Changing a nanobody against a peptide methionine sulfoxide reductase

The starting design was a 112-residue nanobody modelled against peptide methionine sulfoxide reductase from Campylobacterota, possibly a single domain of that protein. It lay along a helix near the target's N terminus, using framework residues as well as its CDR loops. All structures and effects on binding described here were computed, and are informed guesses rather than measurements.

Target sequence: MNDTEFYTKLLALPNGANDVRYLDKWYLLRKETLLDGKLLKVYAQELGGNDIISGNYYPTMKNGMLKPCEMSDKKVIDFVLHAKAI

Starting nanobody sequence: EVQLVESGGGLVQAGGSLRLSCVASGITISNRIMAWYRQPPGNERDWVATIYNDIIGYADSVKGRFTVSRDNAKNTLYLQMNSLEPEDTATYYCWDQELNIWGQGTLVTVSS

Co-folded model of the target and the binder:
Amino acid sequence: MNDTEFYTKLLALPNGANDVRYLDKWYLLRKETLLDGKLLKVYAQELGGNDIISGNYYPTMKNGMLKPCEMSDKKVIDFVLHAKAI
Amino acid sequence: EVQLVESGGGLVQAGGSLRLSCVASGITISNRIMAWYRQPPGNERDWVATIYNDIIGYADSVKGRFTVSRDNAKNTLYLQMNSLEPEDTATYYCWDQELNIWGQGTLVTVSS
């Protein structure tokens, strides 16, 4: 995936665990930066519910590669682009 | 102590332009992930733009109208806002990713 907006929005999330708002629900988002920025791991769990967002992003592979964990690329992309930090 | 101080906000008519500044102290802004956010009245903070060295990205709502830049010699981050719309009315915040710190914000009001 080669979307500058996705990557730069992902960069604009703080590392570690943060509460975010997405589609009128609260999620605990954990973002980890690994391998000197070559891997960005995203995991978010709906507070009080069952929804999960999970994926690995490799910004330098093939102009950016997103590898979701058992979900669509669209689900992870939509979350990152529309989640709002407080 | 590390501080980010925004300035340049004000009242402007639709179609107008403003340039916001964020002066950093206590850190050197080079090689850091920094961003602009905005908070419309009564709403949550929205991402506007990110800068990390040569990598720059914008939210769809501002793409083509807003430009972020950095002057390392002045330790200052800028947001040039053109073709302003009433929907751009918000308090604009500068943010540093590594320290997770915010400035106090600068209010931009765009009248129709």

Residues are numbered sequentially along each chain, not by an antibody scheme. The binder's W47 rested on E5, T8 and K9 of the target helix, while its T50 and Y37 made hydrogen bonds to the backbone of target T8 and A12, respectively. Binder I55 met target Y7, and binder I33 and Y52 shared target L11. Beyond the helix, CDR3 reached the target's L13, P14 and N15, and the binder's E44 and D46 formed salt bridges with target R21 and K84.

Each mutant was built from and compared with the best design so far, called the reference. Changes always refer to the binder.

According to the model, the first change, G57→R in CDR2, likely weakened binding greatly. The glycine had only grazed T4 and T8 on the target helix, and with arginine there the binder could not be placed with confidence. Glycine has no side chain and permits unusual backbone angles, so a long, charged replacement may have crowded the helix or strained the loop.

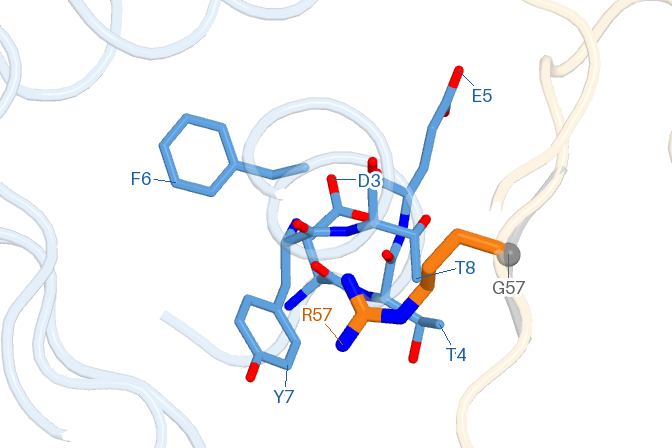
G57→R laid onto the reference pose near target T4, E5, Y7 and T8, with the old residue in gray, the new in orange and the target's residues in blue. Throughout, dashed lines are the polar contacts of just the one model drawn; a bond that most other predictions lack is treated as absent in the text.

The mutant with I33→V + Y52→N was expected to bind far less avidly than the reference. I33 in CDR1 and Y52 in CDR2 had both pressed against target L11, and the mutant had no reliable pose. Shortening one side chain while making the other small and polar may have left that leucine poorly covered, although neither change could be blamed individually.

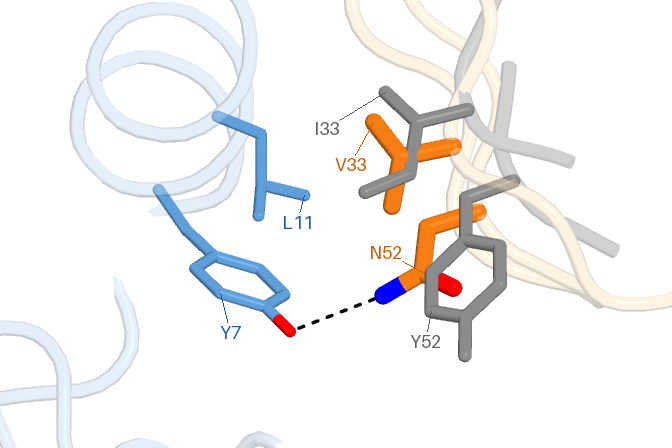
I33→V + Y52→N beside target Y7 and L11.

For Q97→M + N100→V in CDR3, the prediction was a large loss of affinity. Q97 had formed a hydrogen bond with target N15, and N100 had leaned on target P14. No dependable arrangement emerged once both amides became hydrophobic groups. This edge of the interface may prefer polar residues, but the separate effects were unknown.

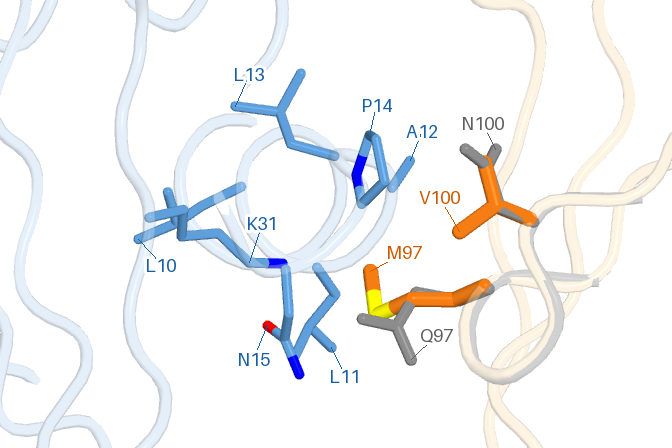
Q97→M + N100→V laid onto the reference pose near target P14 and N15.

Against the reference, I33→N + G57→S likely lost by a wide margin. The first change put a polar amide where isoleucine had met target L11, and the second added a small side chain near target T4 and T8. The model found no convincing placement, and either change could have been responsible.

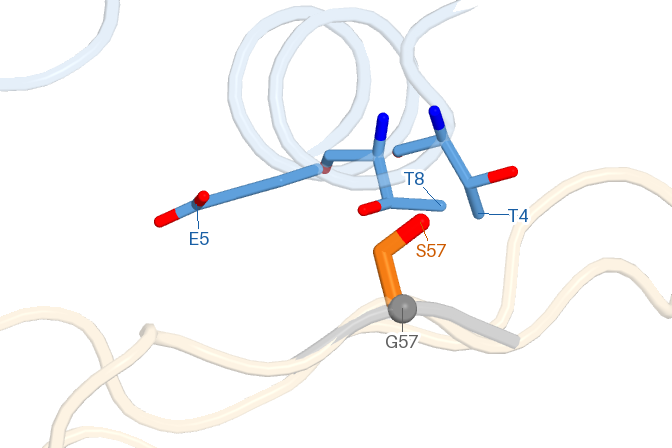
G57→S laid onto the reference pose near target T4, E5 and T8.

The computed verdict on T50→I in CDR2 was a severely impaired binder. Threonine had both nestled against target T8 and hydrogen-bonded to its backbone. Isoleucine keeps the branched shape but is larger and has no hydroxyl, and it left the pose uncertain. The position probably needed the polar group, the compact size, or both.

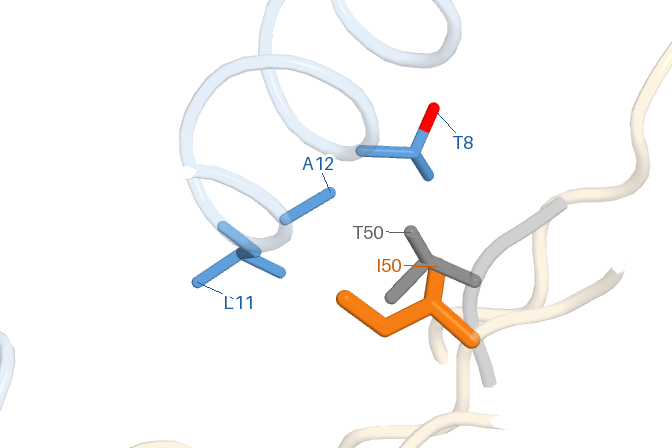
T50→I among target T8, L11 and A12.

In the prediction, I56→M + A59→R made for a better binder. These CDR2 positions were peripheral both before and after, with 56 brushing target T4 and T8 and 59 brushing target E5. The contacts therefore did not explain the gain. Arginine may have eased the repulsion between target E5 and the nearby binder D60, but no salt bridge appeared, and neither change was tried alone. Both were carried forward in the new reference.

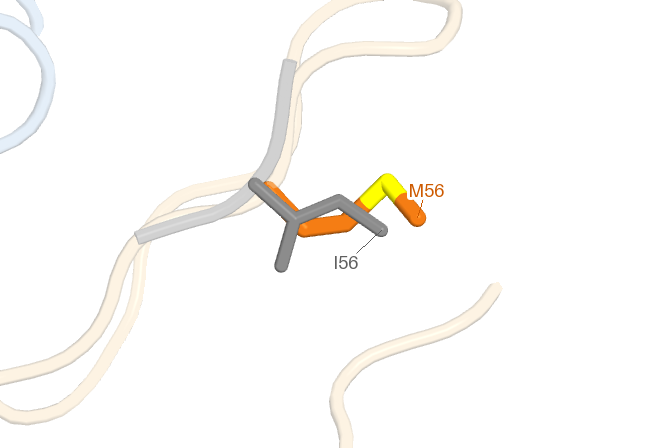
I56→M, with no target residue close enough to be drawn.

The model indicated that G57→N likely diminished binding sharply. In place of glycine's slight contact with target T4 and T8, there was again no trustworthy pose. Asparagine is neutral and much shorter than arginine, so charge and length alone seemed unlikely to be the trouble. Together with the serine-containing mutant, this suggested that position 57 had little tolerance for a side chain.

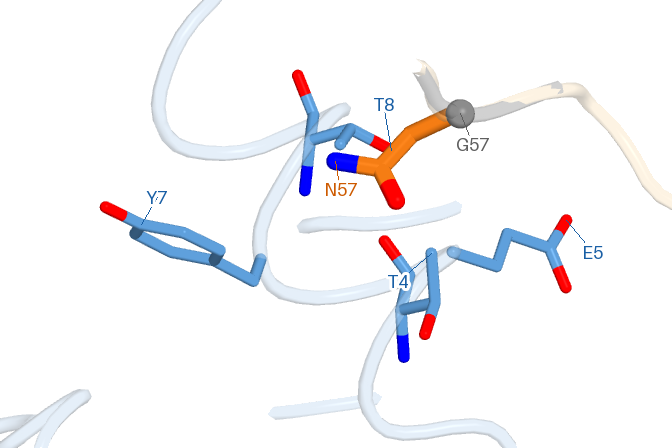
G57→N laid onto the reference pose near target T4, E5, Y7 and T8.

The binder with Y52→A was predicted to hold the target more avidly than the reference. The tyrosine had lain against target L11, whereas alanine scarcely reached it, and the hydrogen bond from binder Q97 to target N15 also disappeared. Lost contacts do not account for a gain, though removing the bulky ring may have let the binder settle more comfortably. The ring was evidently dispensable, so the earlier I33→V + Y52→N result more plausibly reflected the valine, the polar asparagine or their combination. A52 joined M56 and R59 in the reference.

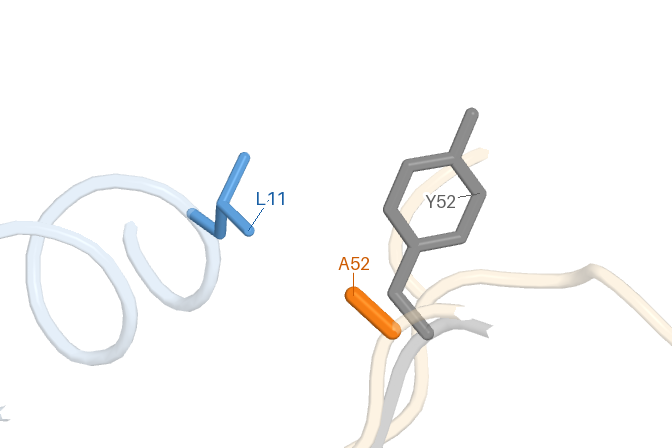
Y52→A beside target L11.

The reading for I33→L was a probable steep drop in affinity. Isoleucine had continued to cover target L11, but its isomer gave no well-defined complex. The two are similarly large and hydrophobic and differ in where they branch. Since the mutants containing valine or asparagine here had also fared badly, the position appeared to depend on the particular shape of isoleucine.

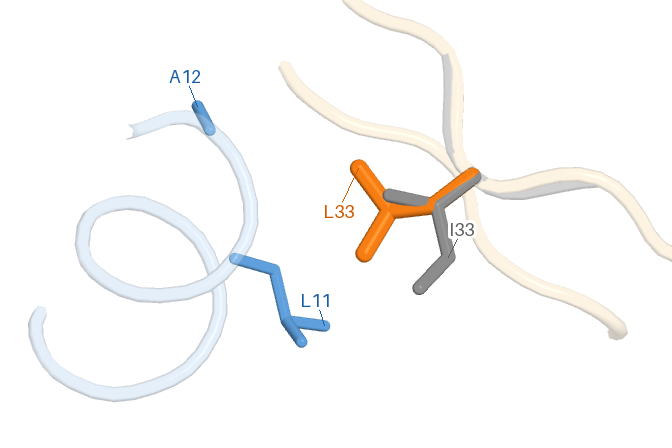
I33→L laid onto the reference pose near target L11 and A12.

Compared with the reference, T50→P + Y58→I likely fell far behind in binding. Proline removed the hydroxyl from the residue bonded to the target's T8 backbone, and it can also disrupt a β-strand. Y58, in CDR2, had only skimmed target E5 and T8. The mutant's position on the target was unresolved, which fitted the earlier sensitivity of position 50 without clearing the change at 58.

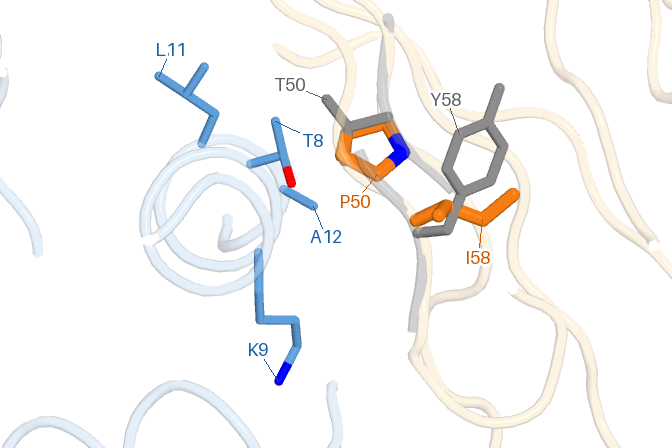
T50→P + Y58→I laid onto the reference pose near target T8, K9, L11 and A12.

The mutant carrying N53→G + I55→G was judged by the model to be a badly impaired binder. N53 had made no lasting contact with the target, but I55 had rested on target Y7. With both side chains gone, no firm pose was found. Losing the hydrophobic partner of Y7 was one possible cause, and a CDR2 loop loosened by the added glycines was another.

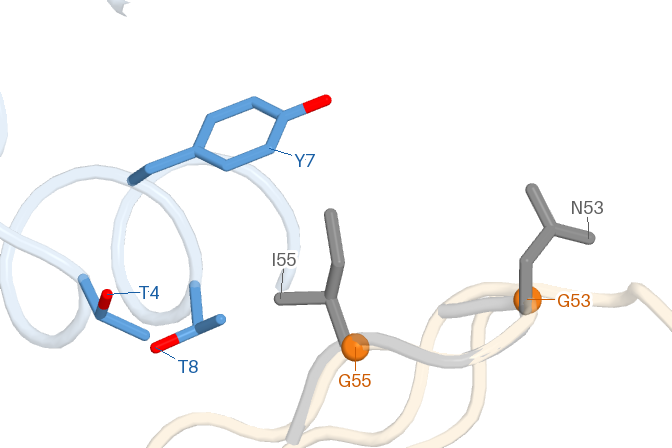
N53→G + I55→G laid onto the reference pose near target T4, Y7 and T8.

Against this target, T50→L made for a much weaker predicted binder. Like isoleucine, leucine offered more hydrocarbon to target T8 but no side-chain hydrogen bond to its backbone, and the binder again lacked a credible placement. Moving the branch point did not help, which strengthened the inference that a small polar residue belonged here.

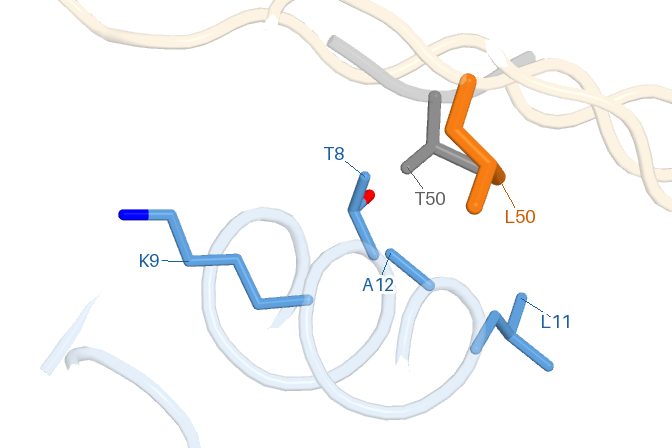
T50→L among target T8, K9, L11 and A12.

By the model's account, T50→W + Y58→H likely reduced binding heavily. A large indole replaced the threonine that had fitted against target T8, and a smaller ring replaced the tyrosine lying loosely by target E5 and T8. No confident complex resulted. Crowding at position 50 was a reasonable suspicion, while the role of 58 stayed open because it had changed only alongside 50.

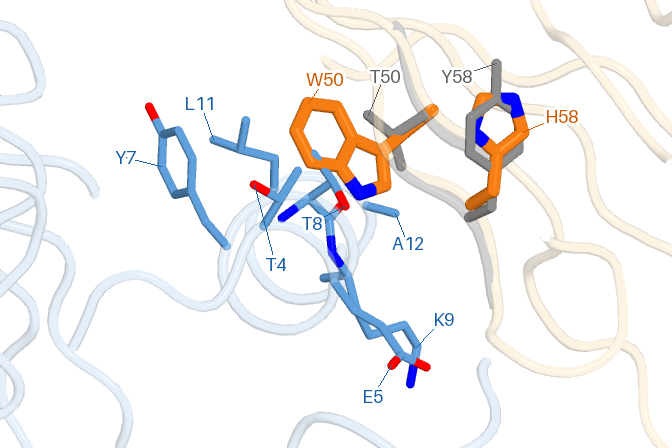
T50→W + Y58→H along the target helix from T4 to A12.

The binder with Q97→H was expected to bind much less tightly than the reference. By this stage the glutamine made only glancing contact with target L11, N15 and K31. Histidine kept a pose, with the same light contacts and another to target L13, so the contacts did not explain the loss. Histidine is polar too, and glutamine's flexible amide may simply have suited the spot better than a rigid ring or, earlier, methionine.

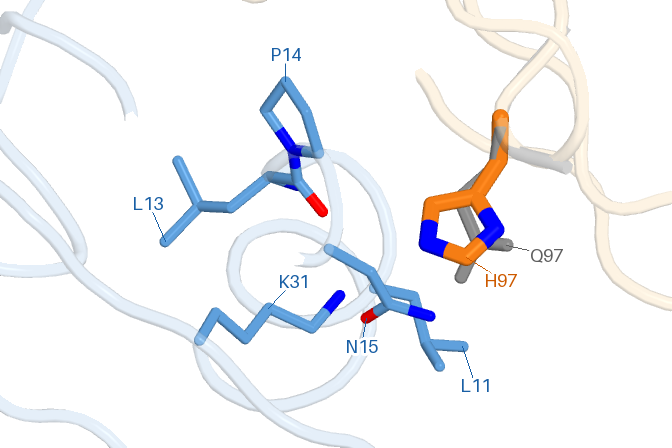
Q97→H near target L11, L13, P14, N15 and K31.

For N100→W, the calculation pointed to a major loss of affinity. The asparagine had lightly touched target P14 and N18. Tryptophan often stacks well on proline, but here the binder could no longer be positioned reliably. As with the valine-containing mutant, a hydrophobic replacement may have disturbed CDR3 or its fit against the target loop.

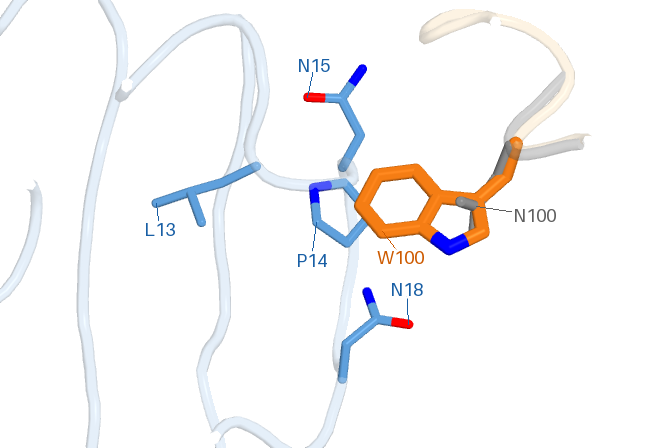
N100→W laid onto the reference pose near target L13, P14, N15 and N18.

Against the reference, A52→D likely lost on binding, though not drastically. Where alanine had just reached target L11, aspartate sat against it and made a hydrogen bond to target Y7. Elsewhere, binder E44 no longer packed against target R21. The cost of stripping water from a charged group beside a leucine may have outweighed the new bond, and alanine was retained.

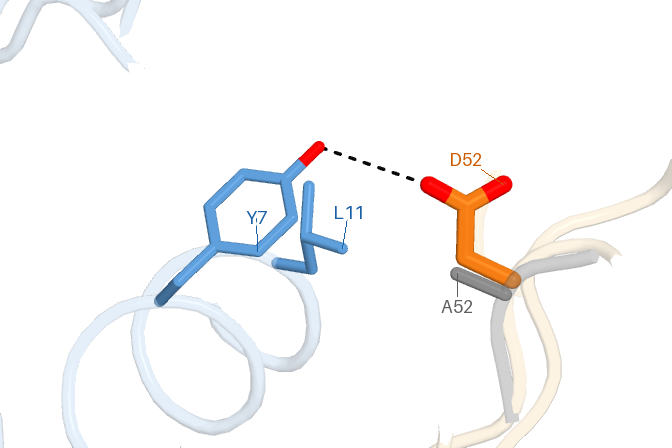
A52→D beside target Y7 and L11.

The best design overall was therefore the starting nanobody with Y52→A + I56→M + A59→R. It was predicted to bind better than the start, with moderate confidence in the modelled interface.

Final nanobody sequence: EVQLVESGGGLVQAGGSLRLSCVASGITISNRIMAWYRQPPGNERDWVATIANDIMGYRDSVKGRFTVSRDNAKNTLYLQMNSLEPEDTATYYCWDQELNIWGQGTLVTVSS

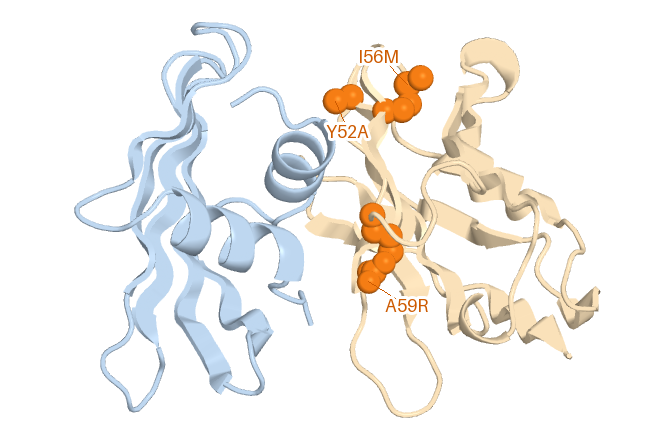
The final complex, with the target in pale blue, the binder in pale orange and the side chains that differ from the start as orange spheres.

For this target, the predictions favored a close fit along the N-terminal helix: the binder's compact, hydrogen-bonding T50 against target T8, glycine at 57, isoleucine at 33 against target L11, and probably the hydrophobic I55 against target Y7. They preferred a small, nonpolar alanine at 52, M56 and R59 as a pair, and the original amides at 97 and 100.

The modelled interface also rested on binder residues that were never varied. Aromatic W47 covered the helix, Y37 bonded to the target's A12 backbone, W95 lay over target A12, L13 and P14, and the D60 backbone bonded to target E5. Acidic E44 and D46 paired with target R21 and K84. The predictions argued against larger or nonpolar residues at 50, side chains at 57, even a conservative swap at 33, a negative charge at 52, and bulky rings at 97 or 100.